# Side chains at the interface of a minibinder and a Uma2 family endonuclease

The surface this binder covers, on a bacterial Uma2 family endonuclease, is mostly the side of one helix, together with the nearby end of the protein chain. Small and hydrophobic residues line the middle of the patch, with charged side chains around them.

The target sequence is: MSVASLERTKLPTAEDLWLMPSNGSRRELVRGVVREMPPAGGEHGEIAGDLLVALGAHVKSHRLGRVVAAETGFVIAHDPDTVRAPDCAFLSNARAPDRLSKRYVEATPDLVVEVVSPDDRAEEVSDKVDQWLRAGVSLVWVVHPRTRIVVTHRPDGQARILREGDTLSGDEVVPGFELTVGRLFE

The starting binder, a helical miniprotein of 70 residues, is: GPFTLATRPEYQELMQQLMERDDDSAEEERELAILAEAYFAAKKTAKGRATPAERVQAREGFDRLKELSQ

Structure prediction before any mutation:
Amino acid sequence: MSVASLERTKLPTAEDLWLMPSNGSRRELVRGVVREMPPAGGEHGEIAGDLLVALGAHVKSHRLGRVVAAETGFVIAHDPDTVRAPDCAFLSNARAPDRLSKRYVEATPDLVVEVVSPDDRAEEVSDKVDQWLRAGVSLVWVVHPRTRIVVTHRPDGQARILREGDTLSGDEVVPGFELTVGRLFE
Amino acid sequence: GPFTLATRPEYQELMQQLMERDDDSAEEERELAILAEAYFAAKKTAKGRATPAERVQAREGFDRLKELSQ
């Protein structure tokens, strides 16, 4: 019996989070703790939307899988439950179910995009990236609007800093996808 | 200009709707790539950084996107 098992009685579940009445806040569940955040700022929303258009068009035109927009919740851990809502996600044909759930998605995405907001702490961003990778995500993109960079993270521990003149590539995860980083910050 | 500033959120929304359809032909799929480039041209137009060709691209892309979203 682990100390973690003894500490988790009566913690909220993904079902509890789903059933919470809407109040205009964005919500996640992190190891059984409900986190509420205000609506995203305009710059954050624009960058997330730009990536959705670029990724979505490419993925659909090459029949690579499914792309989902911000606030789509993914269940990535249980007991205690973790539900994360990335700013964008891609599921390959190998991972995508025939039909996406009407509730939170149980399938693990291949790619996750996270756009840093002023309210994010560095430790929270690092924890979120680690959680995605431990859940089996193949590639994580962290977009930093203030410094105008993208940091890519892979499961083997590689991270790369991409600046405005660099190309953001989907590598083997999103074949053929490329976007000049500066386009996100124009 | 005011047109591109007023229409950019609509452009993004319409692109998302079109990308979510399950029954597109190969021709429609190729159009998505063209419309995505026109979206970025529209972004440049709204910020006063587009070339004349990019402004035309943005207008034509938006008009076509509205047509496809009927």

The binder's first two helices lie against the target helix that runs from Gly45 to Ser61, and its second helix also reaches the target's Arg183 and Glu186. All structures and effects on binding described here are computed, not measured. Each round makes a substitution in the incumbent, the best design so far, and is judged against it.

1. Does Phe40Ile favour binding or disfavour it? The prediction disfavours it strongly. On the binder's second helix, Phe40 rests against the target's Asp50, Ala54 and Arg183. With isoleucine, the binder cannot be placed on the target with confidence, so there are no new contacts to inspect. A shorter, branched side chain may be a poor stand-in for the flat ring.

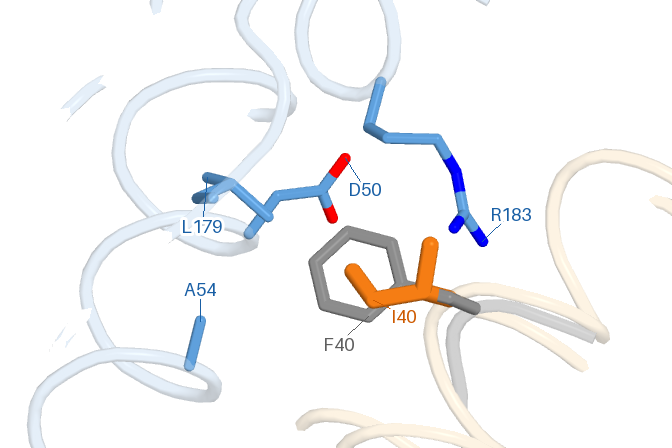
Phe40Ile is shown with the old side chain in gray, the new one in orange, and the target's Asp50, Ala54, Leu179 and Arg183 in blue. Here and below, any dashes link polar atoms that lie close in one sampled model; the text goes by what most predictions agree on, which may be fewer bonds.

2. Is Met15Tyr bad news for binding? Yes, predicted binding suffers badly. Both side chains reach from the first helix to the target's Val53, but with tyrosine the binder's Met19 and Leu32 lose touch with target Ala57. The bulky ring may nudge the helices out of place, at a cost that a new hydrogen bond from binder Asp24 to the backbone of target Arg63 does not cover.

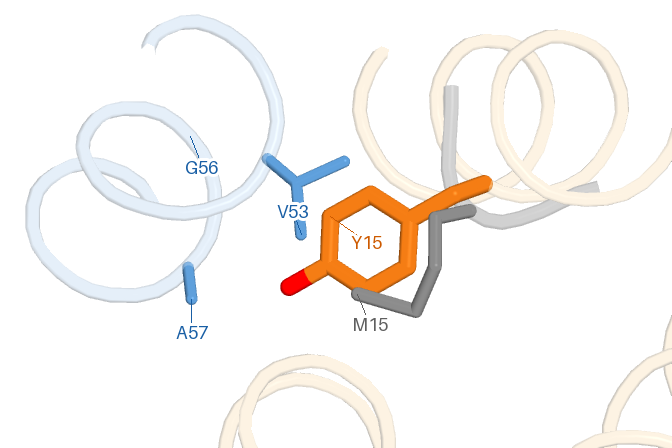
Met15Tyr is shown beside the target's Val53, Gly56 and Ala57.

3. In which direction does Phe40Tyr push binding? Nowhere much: predicted binding stays put, and so does the incumbent. Tyrosine keeps the contact with target Arg183 and exchanges Asp50 and Ala54 for packing and a hydrogen bond with Glu186, whose backbone also bonds to binder Lys43. This looks like an even trade between two aromatic rings.

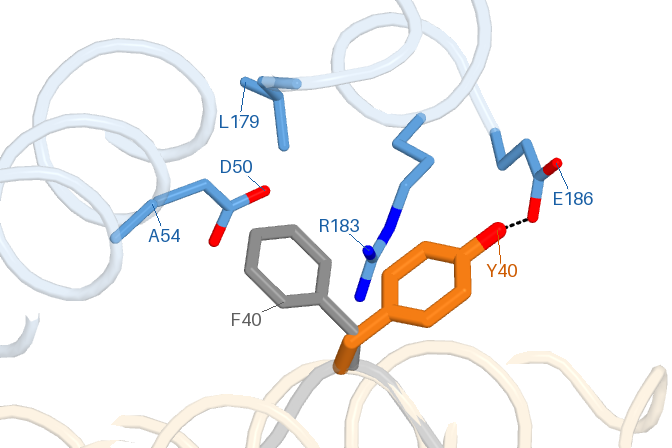
Phe40Tyr appears with the target's Asp50, Ala54, Leu179, Arg183 and Glu186.

4. Does Glu37Tyr help binding or hinder it? It hinders modelled binding severely. Glu37, on the second helix, forms a salt bridge with the target's Arg183, whereas uncharged tyrosine finds no lasting partner. The backbone of binder Met19 gains a hydrogen bond to target Lys60, but the missing charge pair apparently matters more.

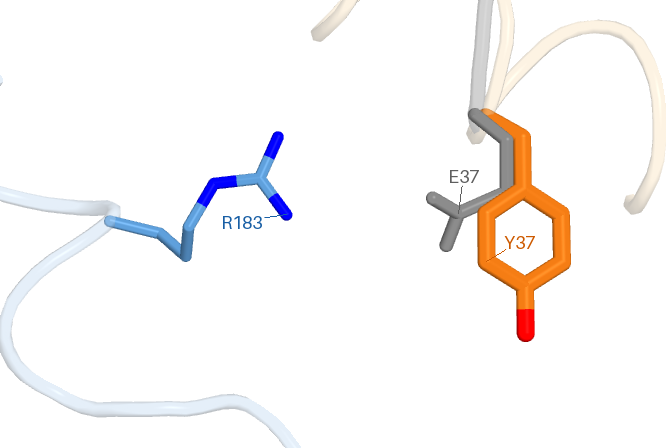
Glu37Tyr is shown near the target's Arg183.

5. Is Met19Leu bad news for binding? No, good news: predicted binding rises, and this variant becomes the incumbent. Late in the first helix, methionine spreads over the target's Leu52, Val53, Gly56 and Ala57. Leucine keeps to Gly56 and Ala57, while its backbone and that of binder Leu18 form hydrogen bonds to target Lys60. Binder Lys44 also meets target Glu186. The more compact side chain may let the helix settle better over these small residues.

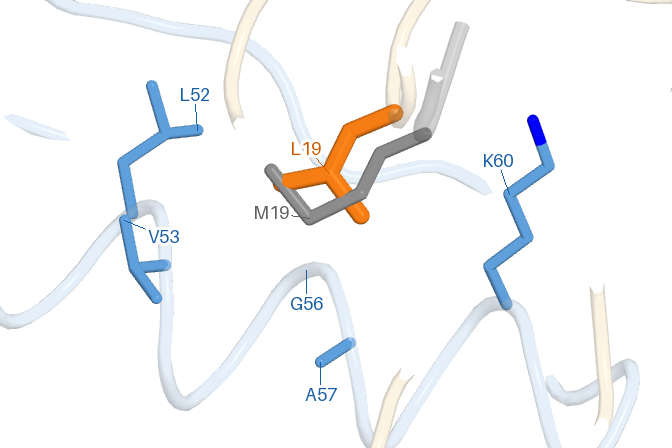
Met19Leu appears with the target's Leu52, Val53, Gly56, Ala57 and Lys60.

6. Which way does Gln16Ala move binding? Hardly at all in the prediction, so the incumbent stays. Glutamine on the first helix leans on the target's Leu52, which alanine only grazes. That contact seems to contribute little.

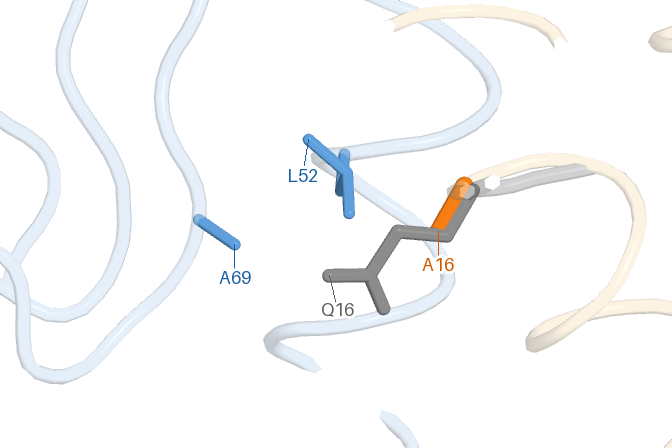
Gln16Ala is shown with the target's Leu52 and Ala69.

7. Does Phe40Asn favour binding or disfavour it? It is predicted to disfavour it heavily. In the incumbent, the ring touches the target's Asp50, Ala54, Leu179 and Arg183, while small, polar asparagine merely brushes Arg183. Nearby, binder Glu37 loses its salt bridge, Lys43 its hydrogen bond to the backbone of target Leu184, and binder Lys44 its contact with target Glu186. The ring probably steadies this whole stretch.

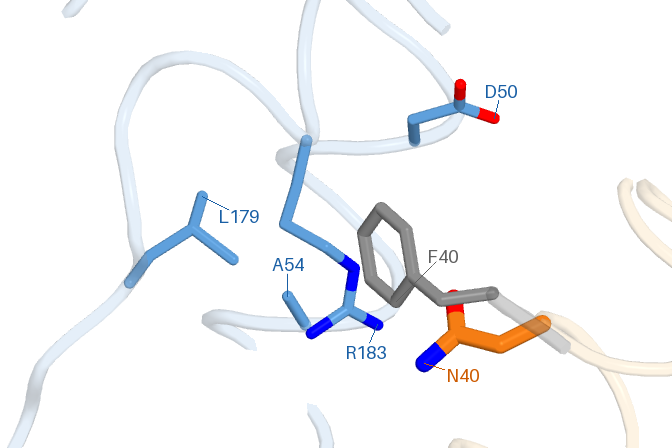
Phe40Asn is shown among the target's Asp50, Ala54, Leu179 and Arg183.

8. Is Phe40Asp bad news for binding? Yes, computed binding falls steeply. Aspartate forms a salt bridge with target Arg183, but binder Glu37 loses its own bridge to that arginine and the ring's packing disappears. Binder Leu19 also leaves target Ala57, and binder Lys43 lets go of target Leu184. A charge pair here seems no replacement for a broad nonpolar surface.

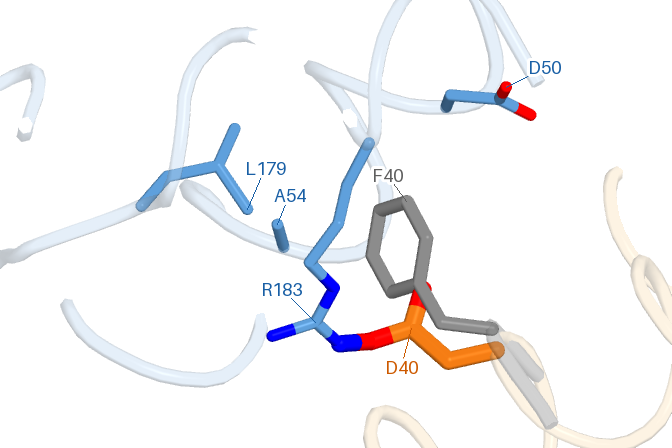
Phe40Asp appears with the target's Asp50, Ala54, Leu179 and Arg183.

9. In which direction does Met15Leu push binding? Far downward, by prediction. Leucine still touches target Val53, yet the binder's Phe40, Lys43 and Lys44 lose their respective contacts with the target's Leu179, Leu184 and Glu186. Since tyrosine also fares poorly here, methionine's slender, flexible chain may allow a fit that branched or ring-shaped side chains disturb.

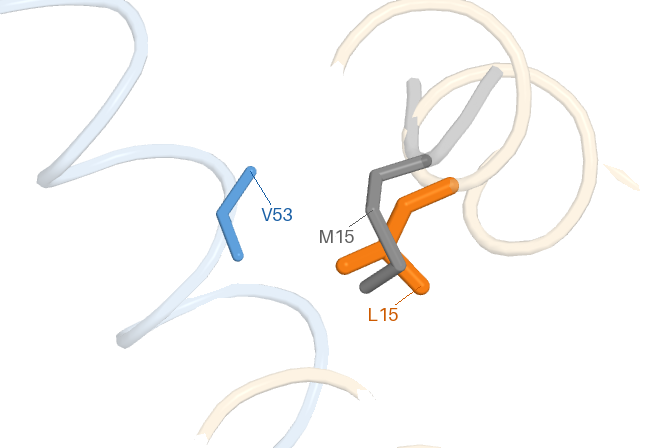
Met15Leu is shown beside the target's Val53.

10. Does Tyr39Leu help binding or hinder it? It hinders predicted binding. On the second helix, Tyr39 lies against the target's Asp50 and Val53 and forms a hydrogen bond to Asp50. Leucine preserves the packing but has no hydroxyl for that bond, a likely reason for the decline. Binder Lys44 also slips off target Glu186.

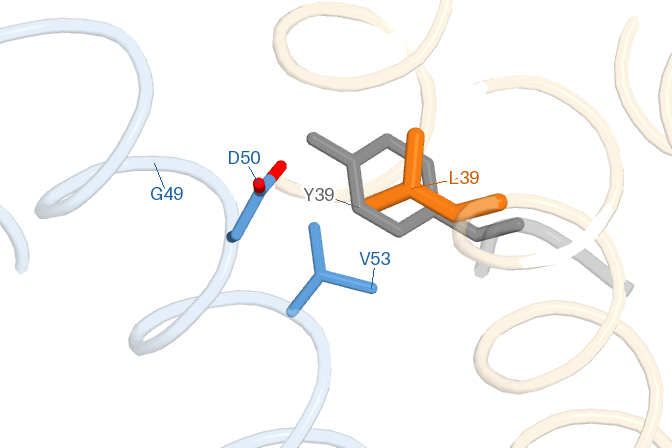
Tyr39Leu appears with the target's Gly49, Asp50 and Val53.

11. Is Ser69Val bad news for binding? No, modelled binding improves, and valine joins Leu19 in the incumbent. Neither side chain at this third-helix position makes lasting contact with the target. Elsewhere, binder Leu19 now touches target Lys60 and binder Leu32 touches target Ser61, but the contacts do not explain how the substitution brings this about.

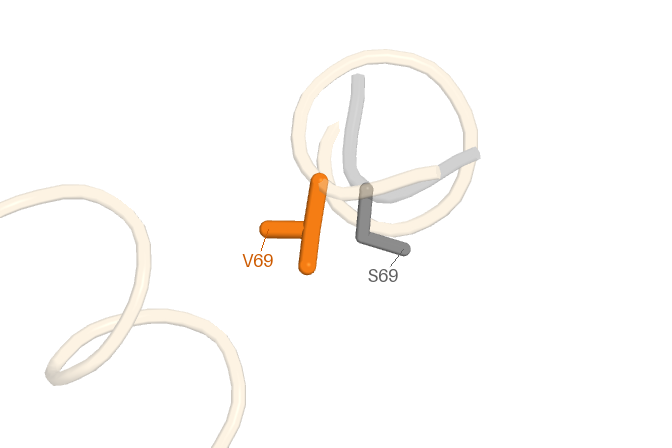
Ser69Val is shown with no target residue near enough to draw.

12. Which way does Arg8Ile move binding? Upward in the prediction, so it is carried forward too. Arginine on the first helix both packs against target Glu46 and forms a salt bridge with it. Isoleucine keeps only the packing, and binder Lys43 loses its hydrogen bond to the backbone of target Leu184. These losses do not account for a gain, though exposed salt bridges are often worth little because water competes for both charges.

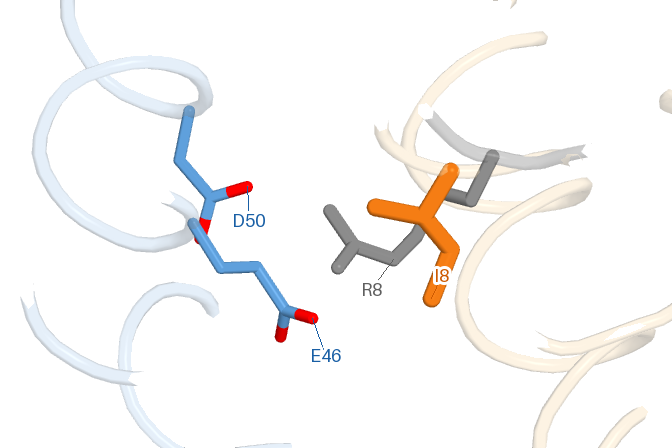
Arg8Ile appears beside the target's Glu46 and Asp50.

13. Does Tyr39Ile favour binding or disfavour it? The prediction disfavours it strongly. Isoleucine holds on to target Val53 but loses both the packing and the hydrogen bond with Asp50, and binder Lys44 leaves target Glu186. New contacts from the binder's Leu19 and Ala36 to the target's Ala57 and Val53 do not compensate. Alongside the milder loss with leucine, this suggests that both ways of engaging Asp50 count.

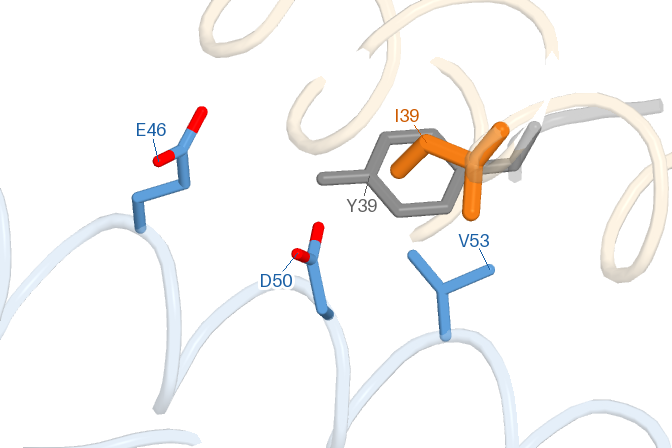
Tyr39Ile is shown with the target's Glu46, Asp50 and Val53.

14. Is Lys47Tyr bad news for binding? No, the predicted effect is neutral, and the incumbent keeps lysine. Late in the second helix, Lys47 forms a salt bridge with target Glu46 and lies along Glu186, bonding to its backbone. Tyrosine gives up Glu186 and engages Glu46 through packing and a hydrogen bond, apparently to similar effect.

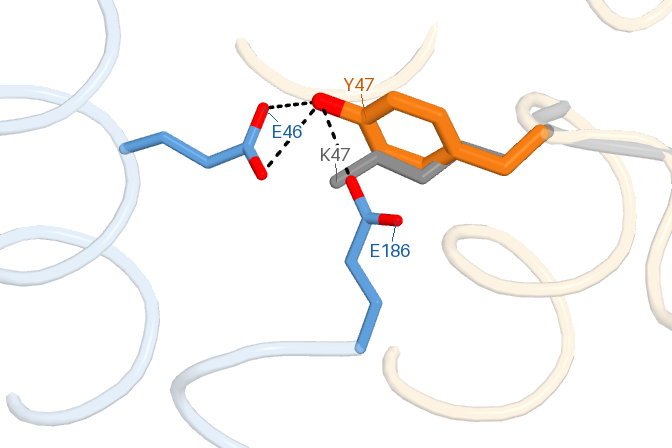
Lys47Tyr appears with the target's Glu46 and Glu186.

15. In which direction does Leu32Tyr push binding? Sharply downward, as computed. Either side chain reaches from the second helix to the target's Ala57 and Lys60. With tyrosine, however, the backbones of binder Leu18 and Leu19 lose their hydrogen bonds to Lys60, and binder Ile8 leaves target Glu46. Despite some new packing elsewhere, the larger ring probably crowds the arrangement around Lys60.

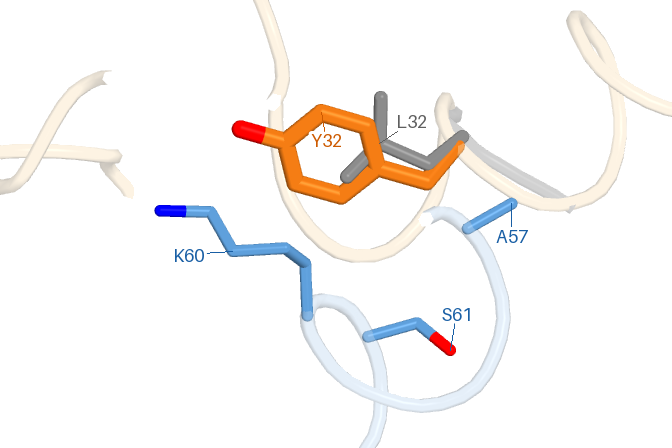
Leu32Tyr is shown beside the target's Ala57, Lys60 and Ser61.

16. Does Arg49Asn help binding or hinder it? Neither, it seems from the prediction, and the incumbent stands. This binder loop arginine only skims target Glu186, and asparagine makes no consistent contact, so there is probably little to lose.

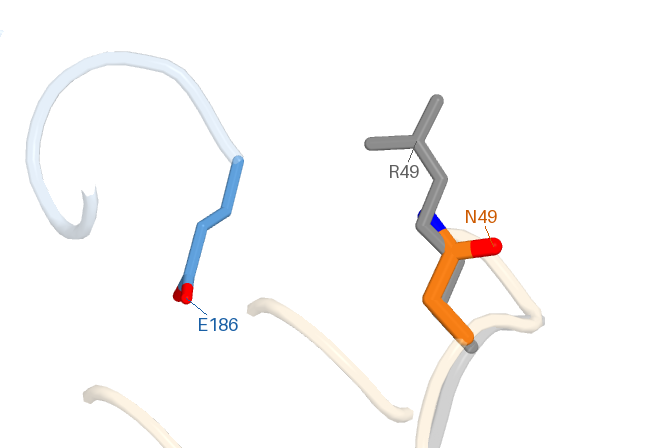
Arg49Asn is shown with the target's Glu186.

17. Is Glu20Leu bad news for binding? Yes, predicted binding suffers. At the end of the first helix, glutamate scarcely meets target Lys60, while leucine reaches the target's Leu52, Val67 and Val68. Binder Asp22 gains a salt bridge with target Arg66, and binder Leu19 shifts its packing from the target's Lys60 to Val53 and Ala57. But the binder's Ile8 and Phe40 lose the target's Glu46 and Leu179, respectively, so the new patch may draw the binder away from a better fit.

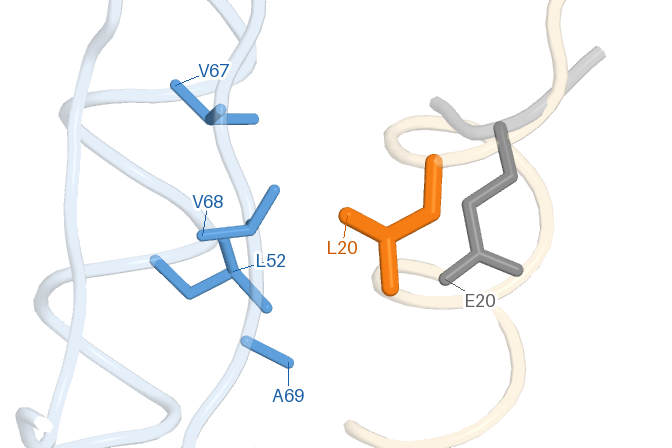
Glu20Leu appears with the target's Leu52, Val67, Val68 and Ala69.

The best design overall is Arg8Ile/Met19Leu/Ser69Val, which is predicted to bind far better than the start and has a confidently modelled interface.

Its sequence is: GPFTLATIPEYQELMQQLLERDDDSAEEERELAILAEAYFAAKKTAKGRATPAERVQAREGFDRLKELVQ

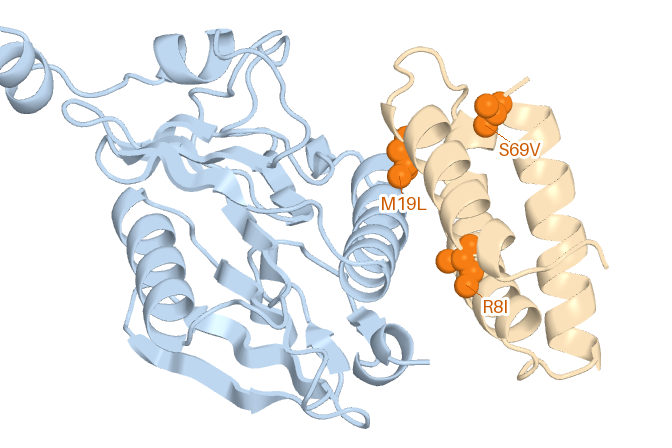
The whole final complex shows the target in pale blue and the binder in pale orange, with the Arg8Ile/Met19Leu/Ser69Val side chains as orange spheres.

The predictions favour a binder with an aromatic pair on its second helix. Position 40 wants phenylalanine or tyrosine against the target's Arg183, and position 39 does best with tyrosine, which covers target Val53 and forms a hydrogen bond to Asp50. Beside them, binder Glu37 appears to need its negative charge to pair with target Arg183. The binder's Asp24, Glu29 and Lys43 also form modelled salt bridges, to the target's Lys60, Arg63 and Asp50, though no round tests them.

Along the target helix, the predictions favour hydrophobic side chains of particular shapes: methionine at binder position 15 over target Val53, and leucines at 19 and 32 around the target's Gly56, Ala57 and Lys60, with room for that lysine to reach the binder's backbone. Isoleucine at 8 and valine at 69 are preferred for less evident reasons, while positions 16, 47 and 49 tolerate the substitutions tried.

The changes to avoid, by these predictions, are removing the rings at 39 or 40, giving up the acid at 37, putting tyrosine at 15 or 32, and putting leucine at 15 or 20. A substitution can keep or even add local contacts and still weaken predicted binding, so its effects need following across the whole interface.